Client: The target is the DUF5666 domain-containing protein from Hyalangium minutum, possibly just one domain of it: MGPGSVVRQSAPNTEVFQGTLRALEGDRMRMVDANGYVYEFGVGQQTRIMGPEGESVSPQSLREGMPVRIVTQPGGTENEVVTLQAFNPVSASSQ

The starting nanobody, numbered sequentially like the target, is: QVQLQESGGGLVQPGGSLRLSCAASGTRFKNSQDGWYRQAPGKERELVASIKNPRGKAYAESVEGRFTISRDNVKNTLYLQMNSLKPEDTAMYYCRDKNSKSWGQGTQVTVSS

Predicted complex (target, then binder):
């Protein structure tokens, strides 16, 4: 049993993680999975940040506690997030 | 054939620090599922921290921000740096690699008070 046990097939060279957003600060983010484990990921300018329907959203609209789905890529950057999709956003500005 | 040797435990005061080490022989620490576990009296063994690669680390929420896992692939050694220790961290600490299904003897960490 591994922490963040949602590890996808390695054939597409990406990994998928699911959990709850704990922090998004500068070039790093943290997520808590369903088992209570906290993951640390790198976030860059190329990271696509999306709402529940795949629409682009501002990083400033993300809040701790939002369910998230994280896709990472292998490469020279540590655990760099390719897409961050947040669900049930609590941002009032989106309405 | 696989030997895991934990060390570095001891008695410390609340707020103190310890660094645990786990040397392995007969196997190599690899990506996912290498990690540190702990078991307090009367409780089930729980994963404390794991390391998939130098970039992929995960922690139990109760130790986030206080504990840091690391691995030295040259020495084939897994480390757990424990800072800001609390009485609830008192437990026997074990390391484990993915290929070994047995546990070592562990190293006792006791945070008094």
């Amino acid at each position: 049993m591994g922490p963040g046990s949602v590890v996808r097939q390695s054939a597409p060279n990406t990994e998928v993680f699911q959990g709850t957003l704990r922090a998004l600060e500068g070039d790093r983010m943290r997520m808590v999975d369903a088992n209570g484990y906290v993951y640390e990921f790198g976030v860059g300018q190329q990271t696509r940040i999306m709402g529940p329907e795949g629409e682009s959203v501002s990083p400033q609209s993300l809040r701790e506690g939002m369910p998230v789905r994280i896709v990472t890529q292998p490469g020279g950057t540590e655990n760099e997030v390719v897409t961050l999709q947040a669900f049930n956003p609590v941002s009032a500005s989106s309405q | 054939q696989v030997q895991l040797q934990e060390s570095g435990g001891g008695l410390v005061q609340p707020g103190g620090s310890l660094r645990l080490s786990c040397a392995a022989s007969g196997t190599r620490f690899k990506n996912s599922q290498d990690g540190w576990y702990r078991q307090a009296p009367g409780k089930e063994r729980e994963l404390v921290a794991s390391i998939k690669n130098p970039r992929g680390k995960a922690y139990a929420e109760s130790v986030e921000g206080r504990f840091t896992i690391s691995r030295d692939n040259v020495k084939n050694t897994l480390y757990l740096q424990m800072n800001s220790l609390k009485p609830e961290d008192t437990a026997m600490y074990y390391c484990r690699d993915k290929n070994s299904k047995s546990w070592g003897q562990g190293t006792q960490v006791t945070v008094s008070s």

Consultant: All structures here are computed, and every effect on binding comes from calculation rather than experiment.

Client: What does R55->K do in the binder's CDR2?

Consultant: It is expected to make little difference. The substitution trades one long, positive side chain for another, and neither version settles into a reliable position on the target. The starting design remains the running best.

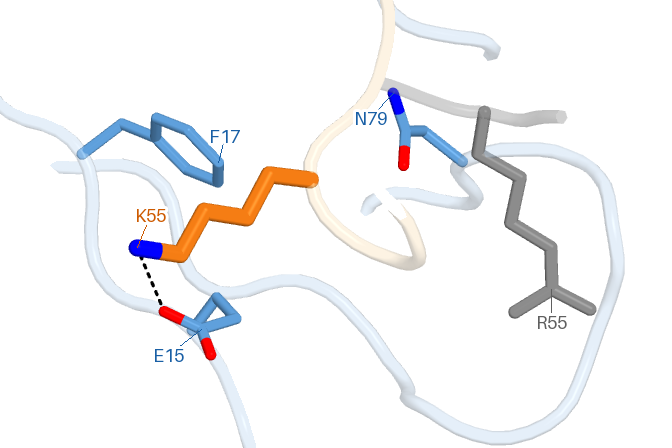
R55->K near target E15, F17 and N79, with the old binder overlaid on the new pose, the old side chain gray, the new one orange and target residues blue. These views use one predicted model apiece and draw its polar contacts as dashes; the text goes by what most predictions agree on, which may be fewer bonds.

Client: And R55->G, which removes the side chain?

Consultant: That is expected to help, and it becomes the running best. The nanobody now has a credible pose, with G55 just grazing target E15 and N79. Since glycine adds so little contact, the benefit probably comes from shedding bulk or freeing the loop to turn.

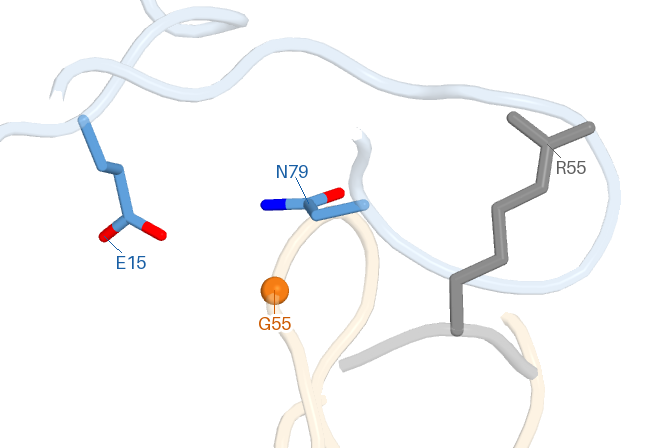
R55->G beside target E15 and N79, with the old binder overlaid on the new pose.

Client: With G55 in place, what about P54->Q?

Consultant: Predicted binding is about unchanged, so proline stays. Binder P54 rests against target N13 and P74, and its backbone hydrogen-bonds to N79. Glutamine keeps only the P74 contact, and it is unclear why the losses cost so little.

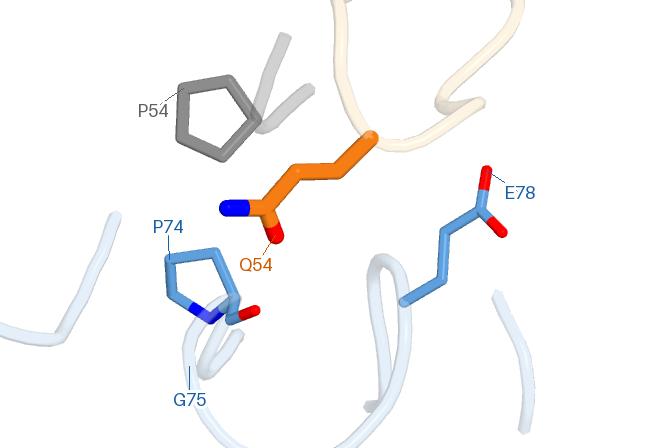
P54->Q with target P74, G75 and E78, the old binder overlaid on the new pose.

Client: How does K57->T fare?

Consultant: It is expected to hurt. Binder K57 makes a backbone-to-backbone hydrogen bond with E40, in a target strand, and with threonine the pose becomes uncertain. Threonine has the same backbone groups, so the side chain may influence whether the pairing forms.

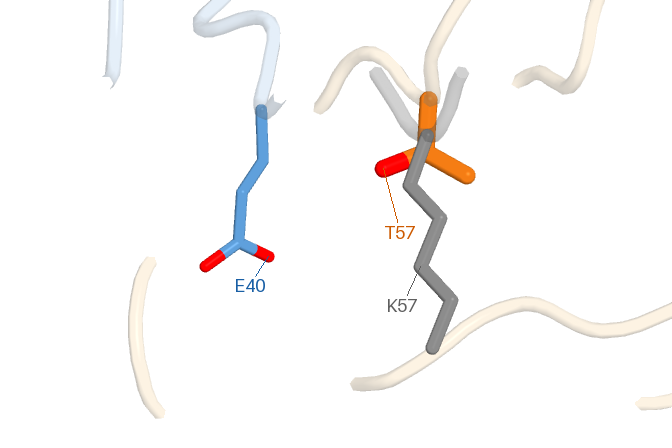
K57->T beside target E40.

Client: What about P54->E/Y59->L?

Consultant: The pair is expected to hurt. Binder Y59 pairs its backbone with target V38, two residues along from E40. The variant has no dependable pose, leaving both that bond and the P54 contacts in doubt. Either substitution could be responsible.

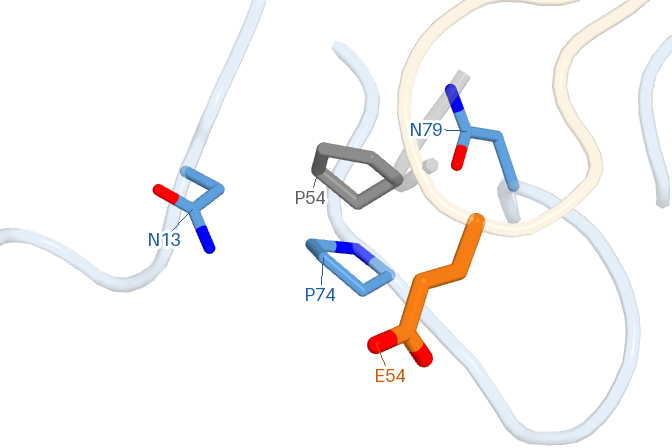
P54->E with target N13, P74 and N79.

Client: And K57->G/Y59->T?

Consultant: This variant is expected to hurt as well. It alters both binder residues that pair with the target strand, at E40 and V38, and no clear docking remains. Glycine may make the segment too floppy, though its effect cannot be separated from threonine's.

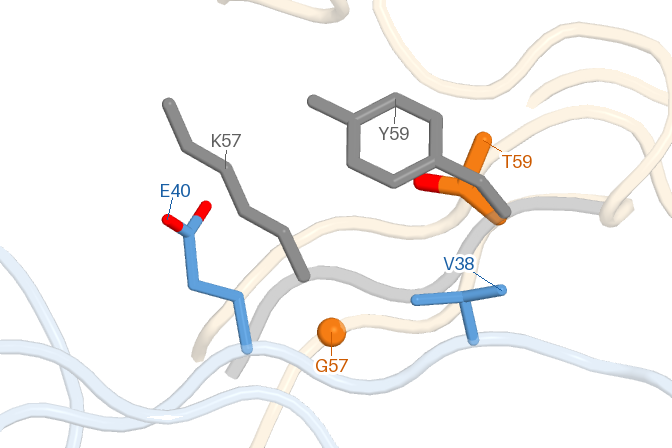
K57->G/Y59->T opposite target V38 and E40.

Client: What happens with A58->F/Y59->I?

Consultant: It is expected to hurt badly. Binder A58 sits against target Y39, next to the Y59 backbone bond, and the variant cannot be placed with confidence. Phenylalanine might crowd that spot, or losing tyrosine might unsettle the pairing.

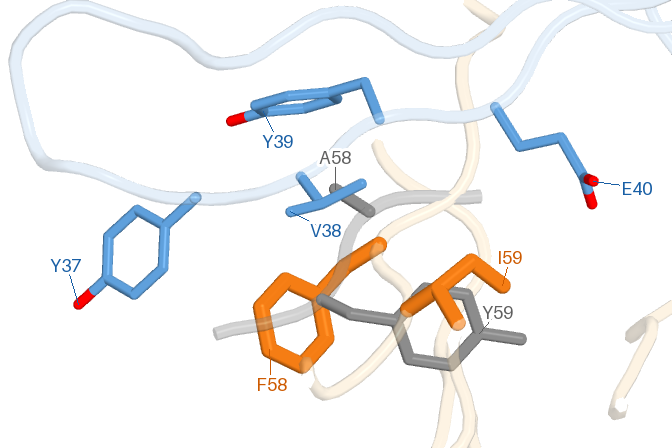
A58->F/Y59->I facing target Y37, V38, Y39 and E40.

Client: And two aromatics, K52->Y/Y59->W?

Consultant: No real change is expected, and the running best stands. The pose shifts, and binder position 52 gives up its salt bridge with target E15 for glancing contacts around F17 and Y39. W59 keeps the V38 backbone bond and adds packing against R30, V38 and E40. The gain and loss may cancel.

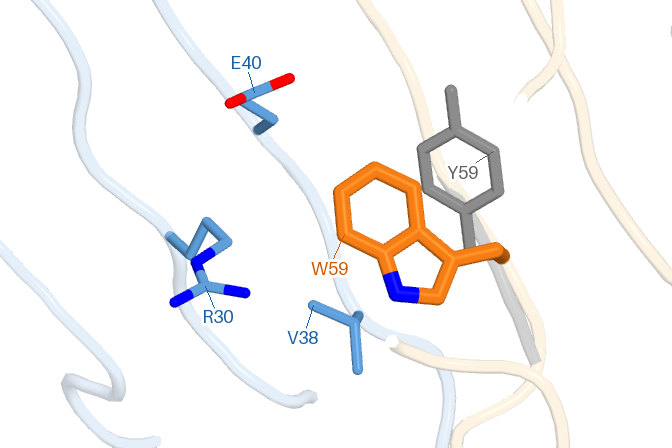
Y59->W with target R30, V38 and E40.

Client: What does K57->Y/A58->I give?

Consultant: Together they are expected to help, and both enter the running best. Y57 preserves the backbone bond with target E40, while I58 reaches Y37 as well as Y39. Binder K52 also gains contact with target F17. Both new residues suit a strand, and isoleucine offers the tyrosine rings more nonpolar surface than alanine, but neither can take sole credit.

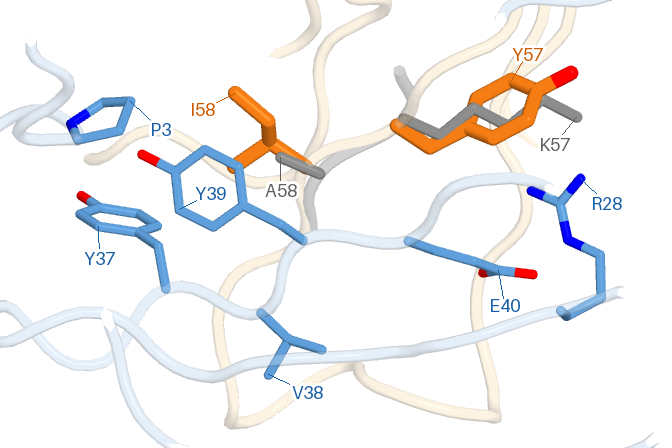
K57->Y/A58->I with target R28, Y37, V38, Y39 and E40.

Client: From there, what about G55->D/Y59->L?

Consultant: That combination is expected to hurt. L59 retains the backbone bond to target V38, and D55, like glycine, only skims the surface. Aspartate brings negative charge near target E40 and E78 without forming a salt bridge to R28. Repulsion is plausible, but so is a cost from losing the aromatic ring at 59.

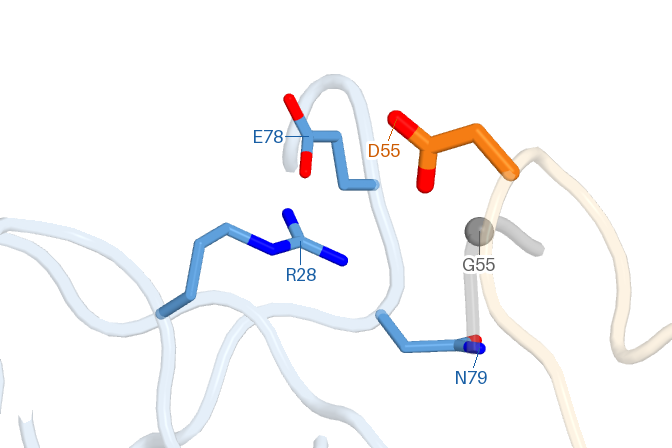
G55->D near target R28, E78 and N79.

Client: And P54->T/Y57->L?

Consultant: Expect this one to hurt. Binder P54 hydrogen-bonds through its backbone to target N79, whereas T54 loses that link and lies against Q73 and P74. L57 keeps the E40 backbone bond and adds packing there. The contacts point toward position 54, without isolating it.

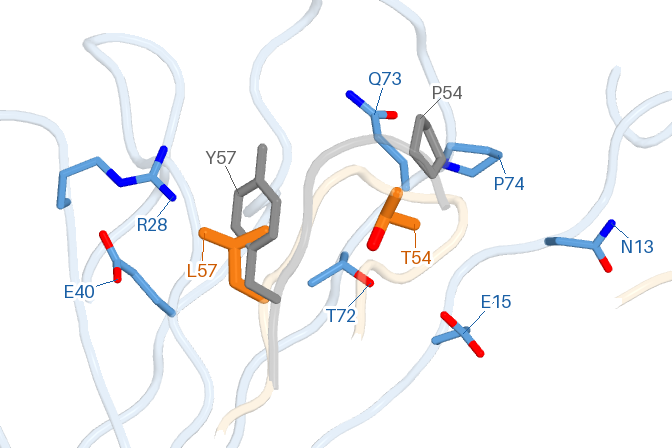
P54->T/Y57->L with target R28, E40, Q73 and P74.

Client: What about Y57->Q alone?

Consultant: Glutamine is expected to hurt severely. The pose that includes the backbone bond to target E40 is no longer reliable. Tyrosine may hold the binder strand in shape better, although the contacts do not explain why lysine and leucine can support the pairing when glutamine does not.

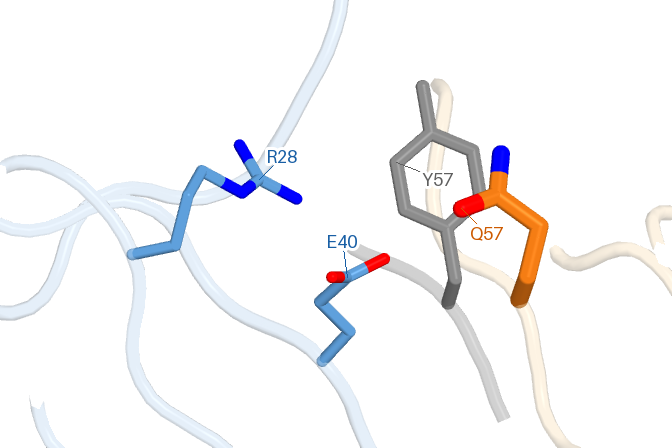
Y57->Q near target R28 and E40.

Client: How about P54->L?

Consultant: It is expected to hurt. Leucine finds target E15 and P74 but gives up the hydrogen bonds to N79. Proline's ring restricts the backbone, which may be what presents this part of the loop to N79.

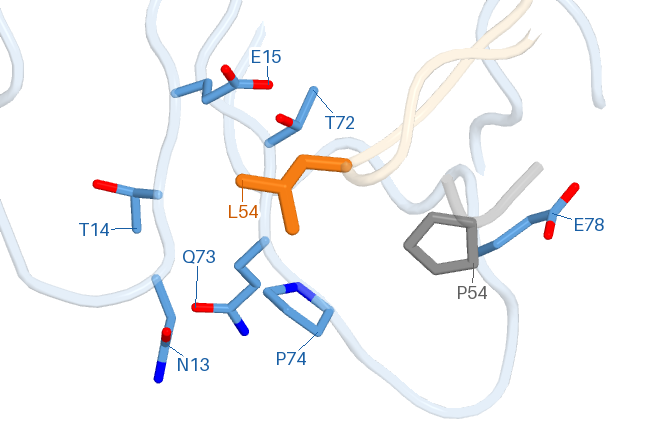
P54->L among target E15, P74 and E78, with the old binder overlaid on the new pose.

Client: And N53->S/Y57->K?

Consultant: These two are expected to hurt. Binder N53 lightly brushes target N79, while the shorter serine makes no consistent contact. The restored K57 still pairs with E40. So little changes at the interface that the cause is unclear.

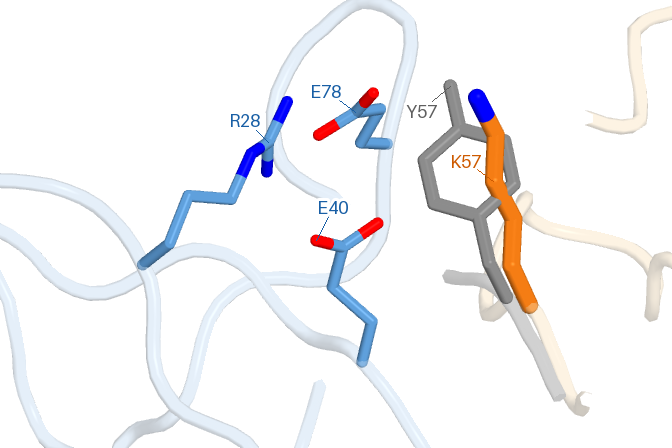
Y57->K with target R28, E40 and E78.

Client: What does G56->T do?

Consultant: It is expected to help greatly, and it joins the running best. Binder G56 has only faint contact with target E40, F41 and N79, whereas threonine packs against F41. Its branched side chain probably fills space beside that aromatic residue, and may also steady the start of the paired strand.

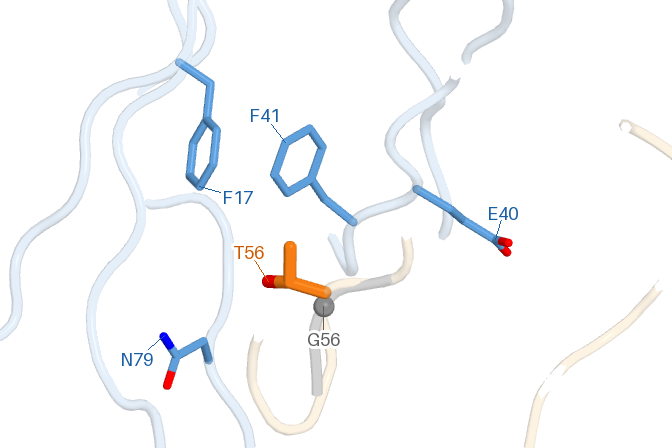
G56->T with target F17, E40, F41 and N79.

Client: With T56 present, what about P54->T by itself?

Consultant: The substitution is expected to hurt. Binder P54 now packs against target E78 and pairs its backbone with N79. T54 instead contacts and hydrogen-bonds to E15, and T56 picks up a bond to N79. Meanwhile, binder N53 loses its bond to E15 and K52 loses contact with F17. The new bonds apparently do not repay the disruption across the loop.

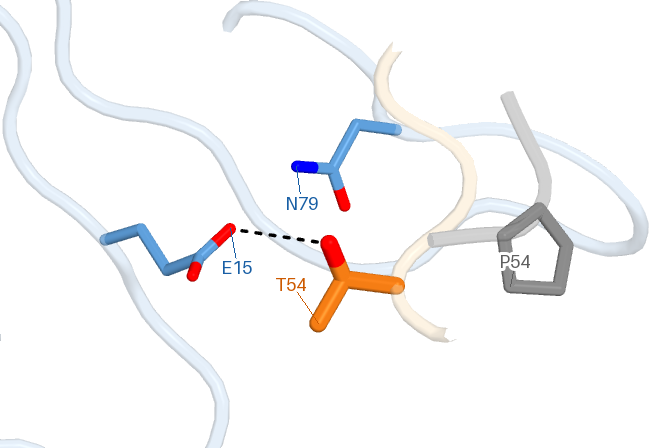
P54->T beside target E15 and N79, with the old binder overlaid on the new pose.

Client: And G55->L?

Consultant: Leucine there is expected to hurt. Glycine only skirts the target, while L55 makes backbone hydrogen bonds to R28 and E80 and packs against E80. However, neighbouring binder P54 loses both its E78 contact and its N79 backbone bond. Accommodating the side chain seems to pull the loop out of place.

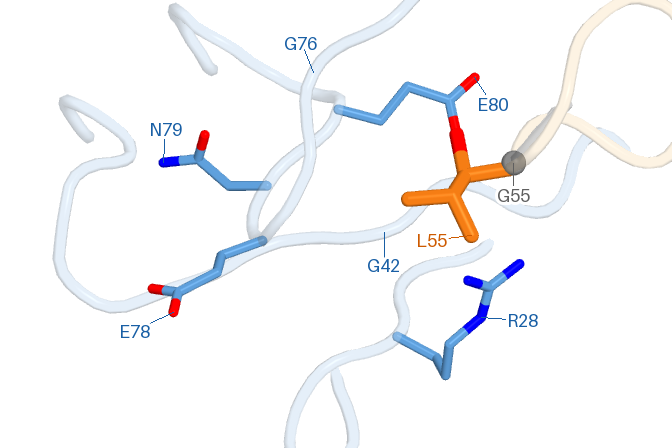
G55->L with target R28, E78, N79 and E80.

Client: Which design comes out best overall?

Consultant: The one carrying R55->G/G56->T/K57->Y/A58->I, which has a confident pose and is predicted to bind far better than the start: QVQLQESGGGLVQPGGSLRLSCAASGTRFKNSQDGWYRQAPGKERELVASIKNPGTYIYAESVEGRFTISRDNVKNTLYLQMNSLKPEDTAMYYCRDKNSKSWGQGTQVTVSS

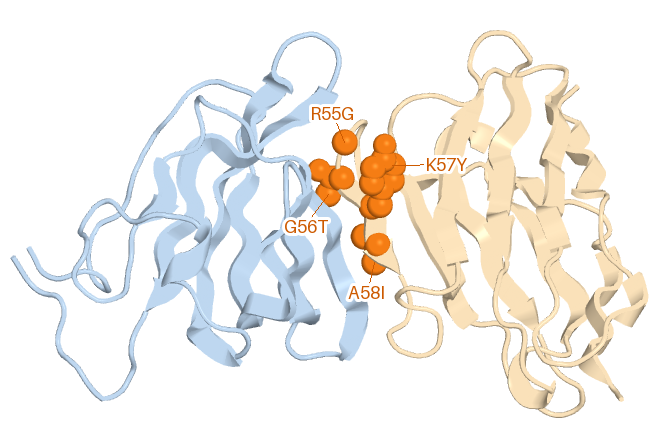
The whole final complex, with the target pale blue, the binder pale orange and side chains that differ from the start as orange spheres.

Client: So what does this target want from a binder?

Consultant: The predictions favor a CDR2 that lies along a target strand, with the backbones of binder Y57 and Y59 bonded to E40 and V38. Tyrosine suits both positions, though tryptophan at 59 is tolerated alongside Y52. Branched side chains meet the target's aromatics: T56 against F41, the clearest single gain, and I58 against Y37 and Y39. Framework L47 also covers Y37.

In the preceding turn, they favor proline at 54, contacting target E78 and N79, and glycine at 55. Charged and polar residues flank this core. Binder K52 forms a salt bridge with target E15 and touches F17, while N53 hydrogen-bonds to E15. Framework E61 and E64 form salt bridges with target R22, and E64 also with R30, although no variant probes those positions.

The predictions argue against long or bulky side chains at 55, threonine or glutamine at 57, and leucine or threonine at 54. Above all, they discourage gaining local contacts at the expense of the backbone bonds that appear to hold the loop in place.